Mutations in a minibinder against a DUF835 domain-containing protein

A tyrosine on a helix marks the site studied on this DUF835 domain-containing protein from Thermococci. Hydrophobic and charged residues follow it along the helix, beside a strand and several loops.

Target sequence: MLNMFKSNRNQKRDSNLNCKVIHYSELSEILSIFSEEEKIMITREPPKEETNTIYFWLSKVEHPNAISPTKLYILEEAVRAALKDNKGKVIIFDAFEYIKVENGTTAALRFVGKLRDMALLSNSKFVISVSDALDEREKAFLKRIIDE

Starting binder, 94 residues: DNYVDARLASFPDEPNLYAIFLLIKIDGKYNYFIKVFKLDPSLSKKEADKIAEKIFEKGVKELIKELKKDYDVEVSKSKEGNVIAYRIDLKKLN

Co-folded model of the target and the binder:
């Protein structure tokens, strides 16, 4: 049974948004495409209140919710747990420059490529937000790994 | 659906380092908690794994005991590589 609210189809998803590199200025628009429940956010800031969105907060602060940017294997396990019980999600990764600085470019690229593959195997989408701080070589490598 | 996913992970490149991760979904809202701990480096991997598992199992048992006050629980356990996981499905009591 199609949900009658959804039969109105107020907004269609871009069918090519399975895996994509976007500029951070596009982030607000991309977030509006997906419901709160569909999103897994990986960010440098914690959520401001309880939410239907899964947030993973990357920070070096000592806090029960903070995942160190230098311990990517912990973030990997957190994402694996979230995907196991929540298929059909979209992962929004908005911390690439942070993990690049903390781990080096090669390790950061390998890691986000791994997250992309995990998302696709779970019938989920992967979007990574970057700034102009990446040079053209880094952007090219990232797009080769991420973009479909 | 309401659930808790509780995991103990070990890490091949970090001897005697462990993480306990809880992902909790109740009434459509998510919370999570992460506790990272390191056991005495003089322990062998086998000894440290047993101690970490005992700590985790005790914590899961206490968590289930508390959850049963408000929920019917269904518990399943899995073990894959470096991760032991409990899935605790929750149904409100009538």
């Amino acid at each position: 049974m199609l949900n009658m609210f959804k039969s109105n189809r107020n907004q269609k998803r871009d069918s090519n948004l399975n895996c994509k590199v976007i500029h951070y200025s596009e982030l607000s628009e991309i977030l509006s495409i997906f419901s709160e429940e569909e999103k897994i956010m990986i960010t440098r800031e914690p959520p401001k209140e309880e939410t239907n969105t899964i947030y993973f907060w990357l920070s070096k602060v000592e806090h029960p919710n903070a995942i160190s940017p230098t311990k990517l294997y912990i973030l990997e396990e957190a994402v694996r747990a979230a995907l196991k019980d929540n298929k059909g999600k979209v992962i929004i990764f908005d911390a690439f420059e942070y993990i690049k600085v903390e781990n080096g470019t090669t390790a950061a690229l390998r890691f986000v490529g791994k997250l992309r593959d995990m998302a696709l195997l779970s019938n989920s989408k992967f979007v990574i937000s970057v700034s102009d701080a990446l040079d053209e070589r880094e952007k090219a490598f990232l797009k080769r790994i991420i973009d479909e | 659906d309401n659930y808790v996913d509780a995991r103990l992970a070990s890490f091949p490149d970090e001897p005697n380092l462990y993480a306990i991760f809880l992902l909790i979904k109740i009434d459509g809202k998510y919370n999570y908690f992460i506790k990272v701990f390191k056991l005495d480096p003089s322990l062998s991997k086998k000894e440290a794994d047993k101690i970490a598992e005992k700590i985790f199992e005790k914590g899961v048992k206490e968590l289930i005991k508390e959850l049963k006050k408000d929920y019917d629980v269904e518990v399943s356990k899995s073990k894959e590589g470096n991760v032991i996981a409990y899935r605790i499905d929750l149904k409100k009591l009538n």

All structures and binding outcomes here were computed, not measured. Each step mutated the working design, the best variant up to that point.

The first step, Y3S+Y32F+I34E, scored far below the start and yielded no reliable pose. Binder Tyr3 had hydrogen-bonded to target Asn86, binder Tyr32 had bonded to the target backbone, and binder Ile34 had rested against target Ile67 and Ile74. Lost hydrogen bonds or a charge beside hydrophobic residues could be responsible.

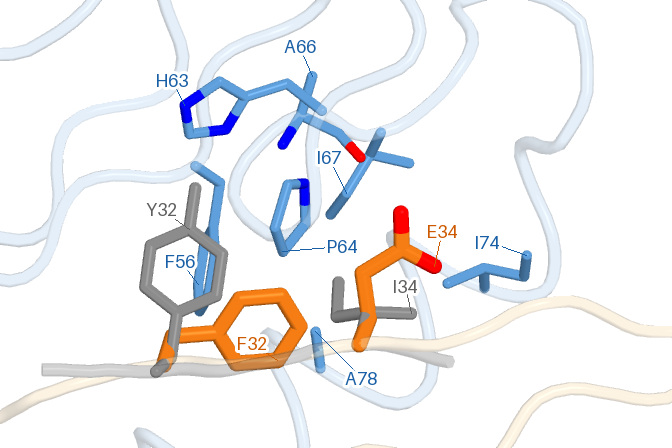
Y32F and I34E near target Phe56, Ile67 and Ile74, with old side chains gray, new ones orange and target residues blue. Dashes in these pictures mark polar contacts in a single prediction; the text counts only contacts that most of the models share.

I34N was predicted to bind more tightly and became the working design. The asparagine gave up packing against target Ile67 and Ile74, kept the main-chain bond to Pro64, and added hydrogen bonds to the backbone of Pro64 and Ala66. Its amide probably suited this loop well enough to offset three hydrogen bonds lost by binder Tyr32.

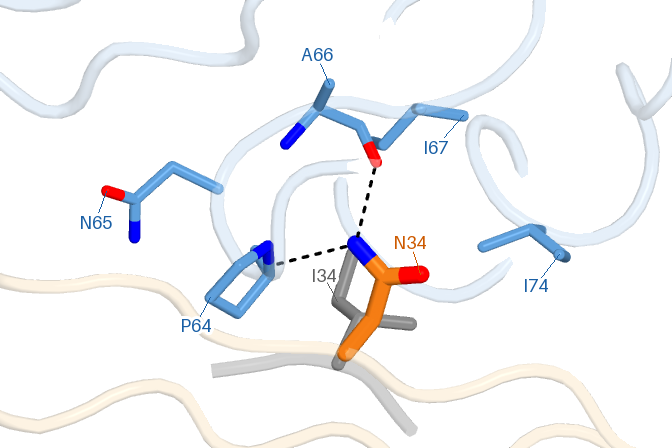
I34N beside target Pro64, Ala66 and Ile67.

With R7E+E14K+N34A, predicted affinity decreased sharply, and the binder could not be placed with confidence. Binder Arg7 and Glu14 had formed salt bridges with target Glu77 and Lys71, respectively. Both charges were reversed as the Asn34 amide was removed, so any of the three changes may have contributed.

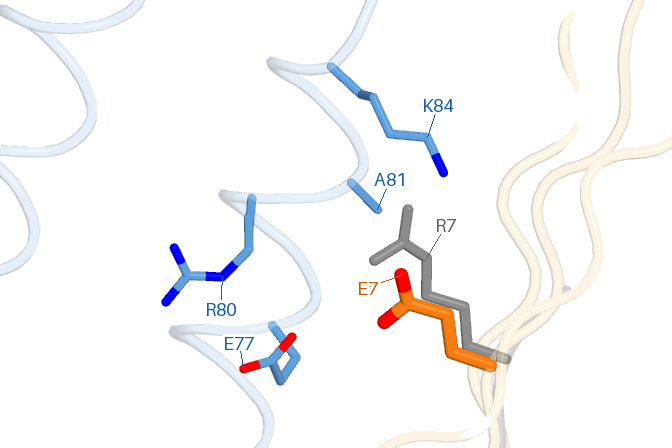
R7E near target Glu77, Ala81 and Lys84.

F11I+K29T+V83Y was predicted to bind far worse. Binder Phe11 had lain against target Tyr73 and Ile74, whereas isoleucine only grazed Ile74. Binder Thr29 lacked the lysine's salt bridge to target Glu50. These losses apparently outweighed a new contact between binder Tyr83 and target Arg80.

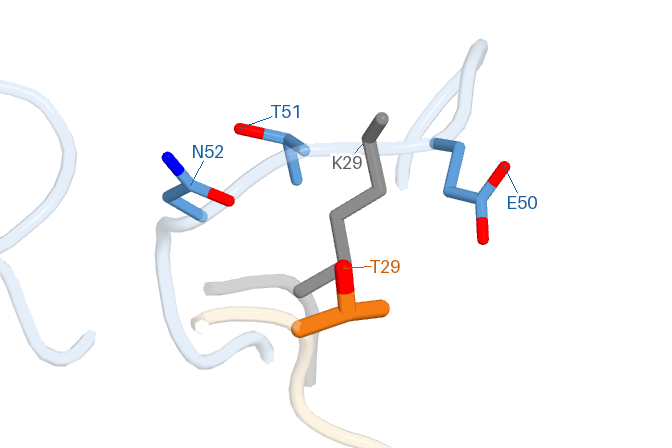
K29T beside target Glu50, Thr51 and Asn52.

F21R+F33R+V83L scored far below the working design, leaving the pose uncertain. Binder Phe21 had covered target Glu77 and Ala78, while binder Phe33 and Val83 had touched target Asn65 and Glu77, respectively. Burying arginine in place of an aromatic ring may have been costly.

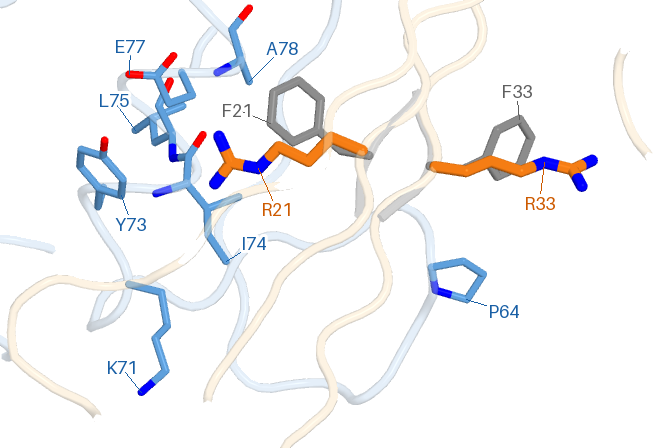
F21R and F33R laid onto the earlier pose, near target Pro64, Glu77 and Ala78.

Y3S+F21N+N82I left predicted affinity about the same and was not kept. Binder Asn21 replaced the ring's packing with a hydrogen bond to the backbone of target Ile74, perhaps an even trade. Binder positions 3 and 82 lost only marginal contacts.

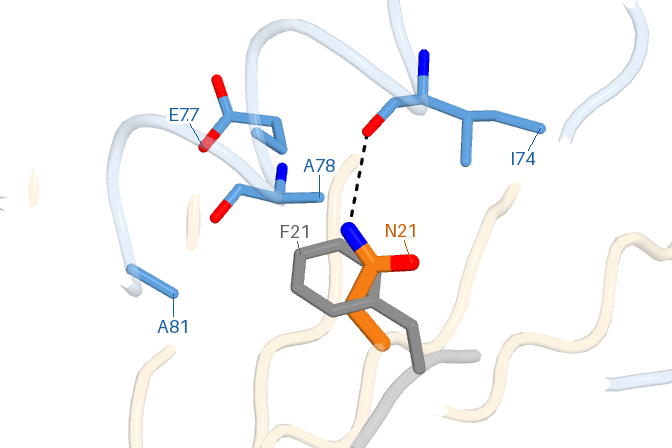
F21N near target Ile74, Glu77 and Ala78.

The L23W variant was predicted to bind more weakly. The leucine had met target Ala81 and Ala82, whereas tryptophan reached Phe56, Ala78 and Ala81. Binder Tyr32, Ala19 and Val83 each lost contact with a target helix residue, suggesting that the bulky ring disturbed the surrounding fit.

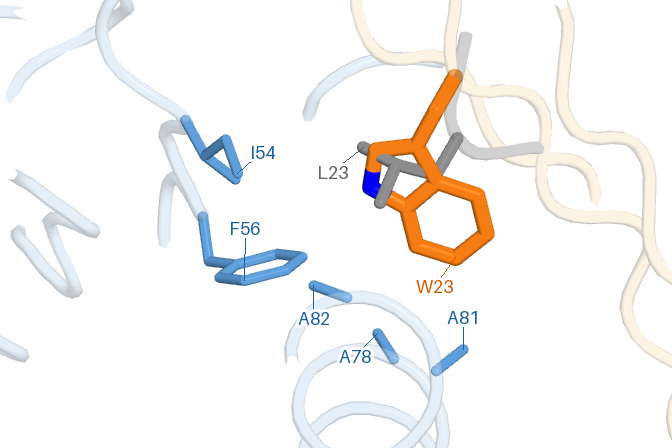
L23W among target Phe56, Ala78, Ala81 and Ala82.

Predicted affinity decreased greatly with Y32I+N34S. Binder Ile32 still touched target Phe56 but lacked the tyrosine's reach to Ile67 and Ala78. Binder Ser34 kept only the main-chain bond to target Pro64. Either replacement may have been too short for its position.

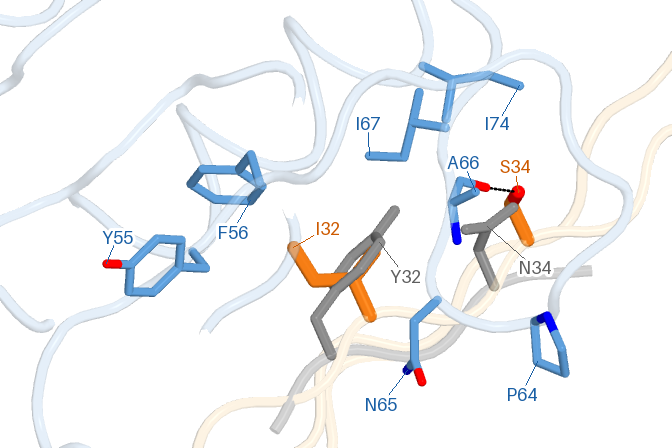
Y32I and N34S near target Phe56, Pro64, Ala66 and Ile67.

E14H+L17V scored far above the working design and replaced it. Binder position 14 exchanged a salt bridge with target Lys71 for packing against Tyr73. Binder Val17 also met that tyrosine, where leucine had merely brushed target Lys71. Fuller coverage of the aromatic ring plausibly explained the gain, although neither mutation was tested alone.

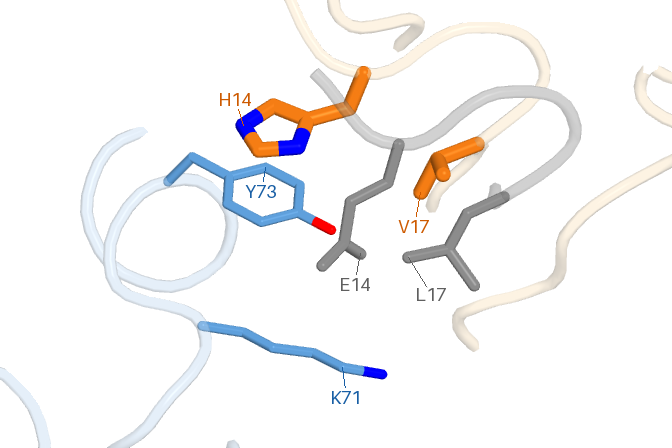
E14H and L17V beside target Lys71 and Tyr73.

F11V+F21R was predicted to bind much more weakly, and no dependable complex emerged. The two binder phenylalanines had together covered target Tyr73, Ile74, Glu77 and Ala78. A smaller side chain at 11 and a long, charged one at 21 probably matched that surface poorly.

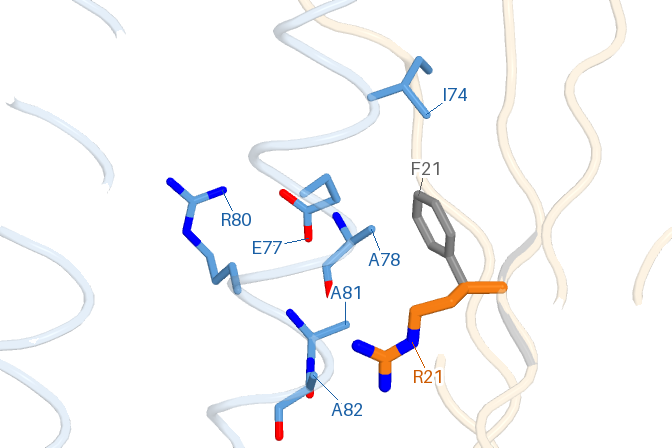
F21R laid onto the earlier pose, near target Ile74, Glu77 and Ala78.

With V17E+F21L+F33L, predicted affinity increased, and all three mutations were carried forward. Binder Glu17 stayed against target Tyr73, hydrogen-bonded to it and formed a salt bridge with Lys71. Binder Leu21 retained target Glu77 but lost Ile74 and Ala78, and binder Leu33 touched target Pro64 as phenylalanine had. The glutamate's polar contacts offered a likely explanation, but their effect was not isolated.

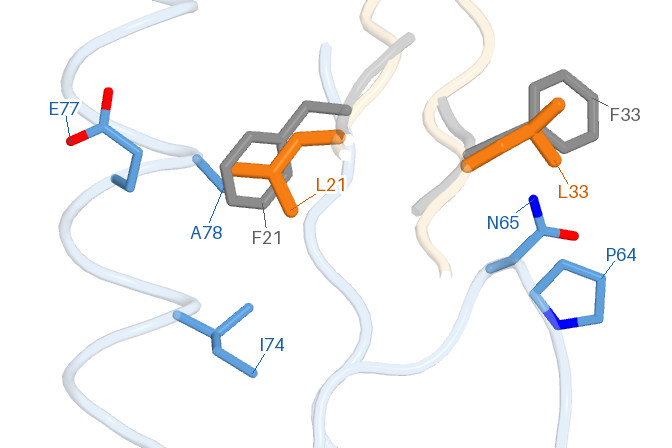
F21L and F33L near target Pro64, Ile74 and Glu77.

R7S+E62S scored about level with the working design, which was retained. Binder Arg7 had paired with target Glu77 and touched Ala81, but also lay near the positive Lys84, so serine may have removed attraction and repulsion together. Binder position 62 made no lasting target contact in either form.

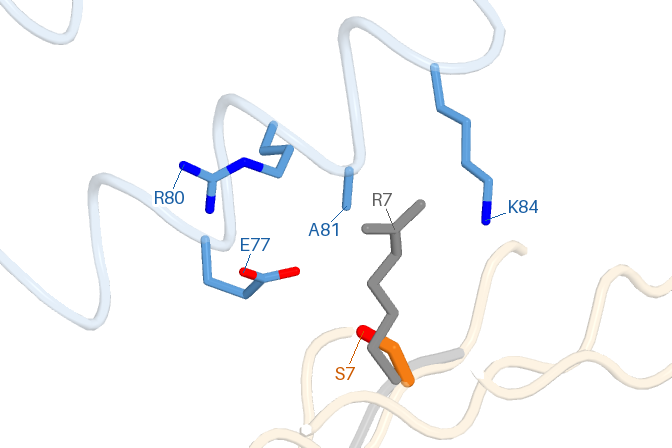
R7S near target Glu77, Ala81 and Lys84.

F11M+H14Q was predicted to bind about equally well and was set aside. Binder Met11 held target Tyr73 but not Ile74, and binder Gln14 had no stable partner. New contacts from binder Ala9 to target Tyr73 and Glu77 may have compensated.

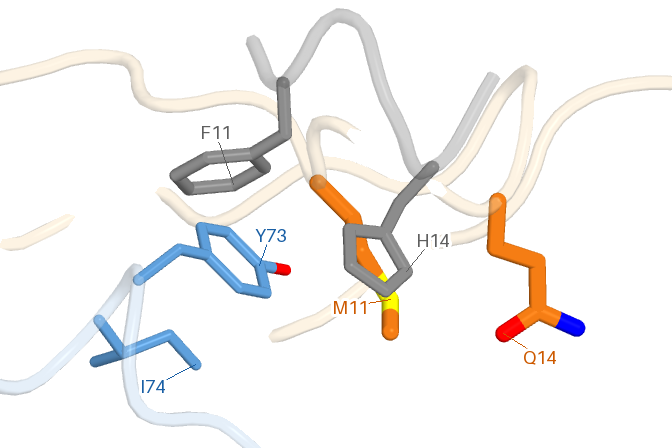
F11M and H14Q beside target Tyr73 and Ile74.

K29Y+N31H made little difference to predicted affinity and was not adopted. Binder Tyr29 extended the contact with target Glu50 to Thr51 and Asn52, while binder His31 lost the asparagine's hydrogen bond to target Asn65. The effects possibly cancelled.

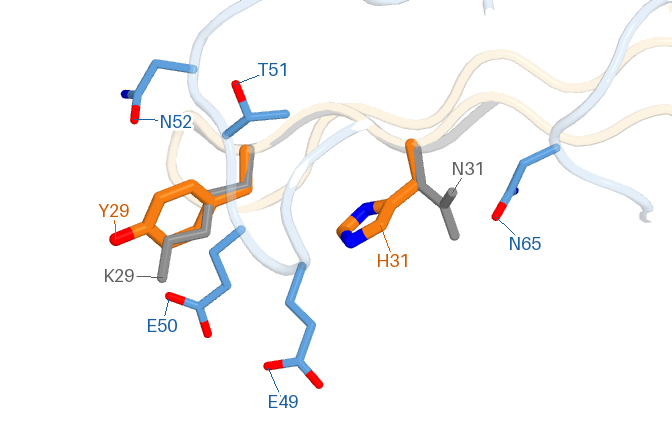
K29Y and N31H near target Glu50, Asn52 and Asn65.

D5S+D27N+L39V scored much like the working design and did not replace it. Binder Ser5 gained a hydrogen bond to target Asp85, where aspartate had only skimmed Ala81, and binder Glu80 paired with target Lys84. Binder positions 27 and 39 remained without steady partners. The contacts did not explain the absence of a gain.

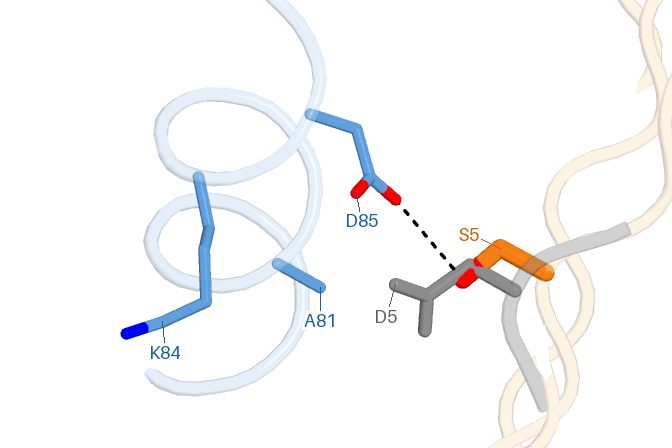
D5S near target Ala81, Lys84 and Asp85.

The best design overall carried E14H+L17E+F21L+F33L+I34N. It had a confidently modelled interface and was predicted to bind far better than the start.

Final sequence: DNYVDARLASFPDHPNEYAILLLIKIDGKYNYLNKVFKLDPSLSKKEADKIAEKIFEKGVKELIKELKKDYDVEVSKSKEGNVIAYRIDLKKLN

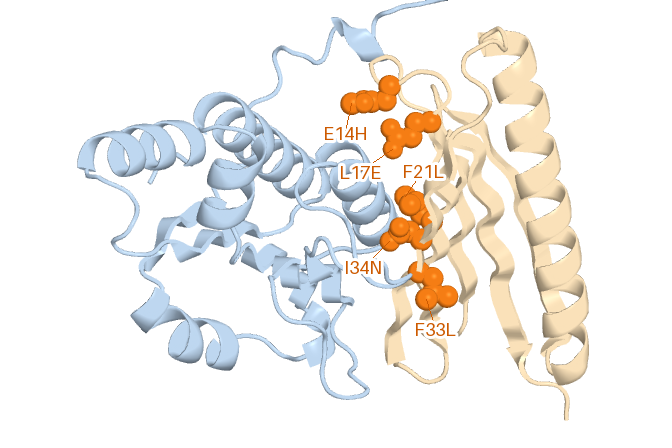
The final complex, with the target pale blue, the binder pale orange and side chains that differ from the start as orange spheres.

Taken together, the predictions favored a binder that surrounds target Tyr73, here through Phe11, His14 and Glu17, with the glutamate also pairing with target Lys71. They also favored a binder strand running along the target's loops, with Tyr30 bonded to the backbone of target Thr51, a large aromatic at 32 spanning target Phe56, Ile67 and Ala78, and an asparagine at 34 bonding to the backbone of target Pro64 and Ala66. Against the target helix, binder position 21 accepted neutral residues (phenylalanine, leucine or asparagine), and position 23 preferred leucine to tryptophan.

Besides that tryptophan, the binder changes to avoid were arginine at 21, short branched residues at 11, isoleucine at 32, glutamate, alanine or serine at 34, and charge reversals at 7 and 14. These cautions are less certain, because each change was modelled only alongside other mutations.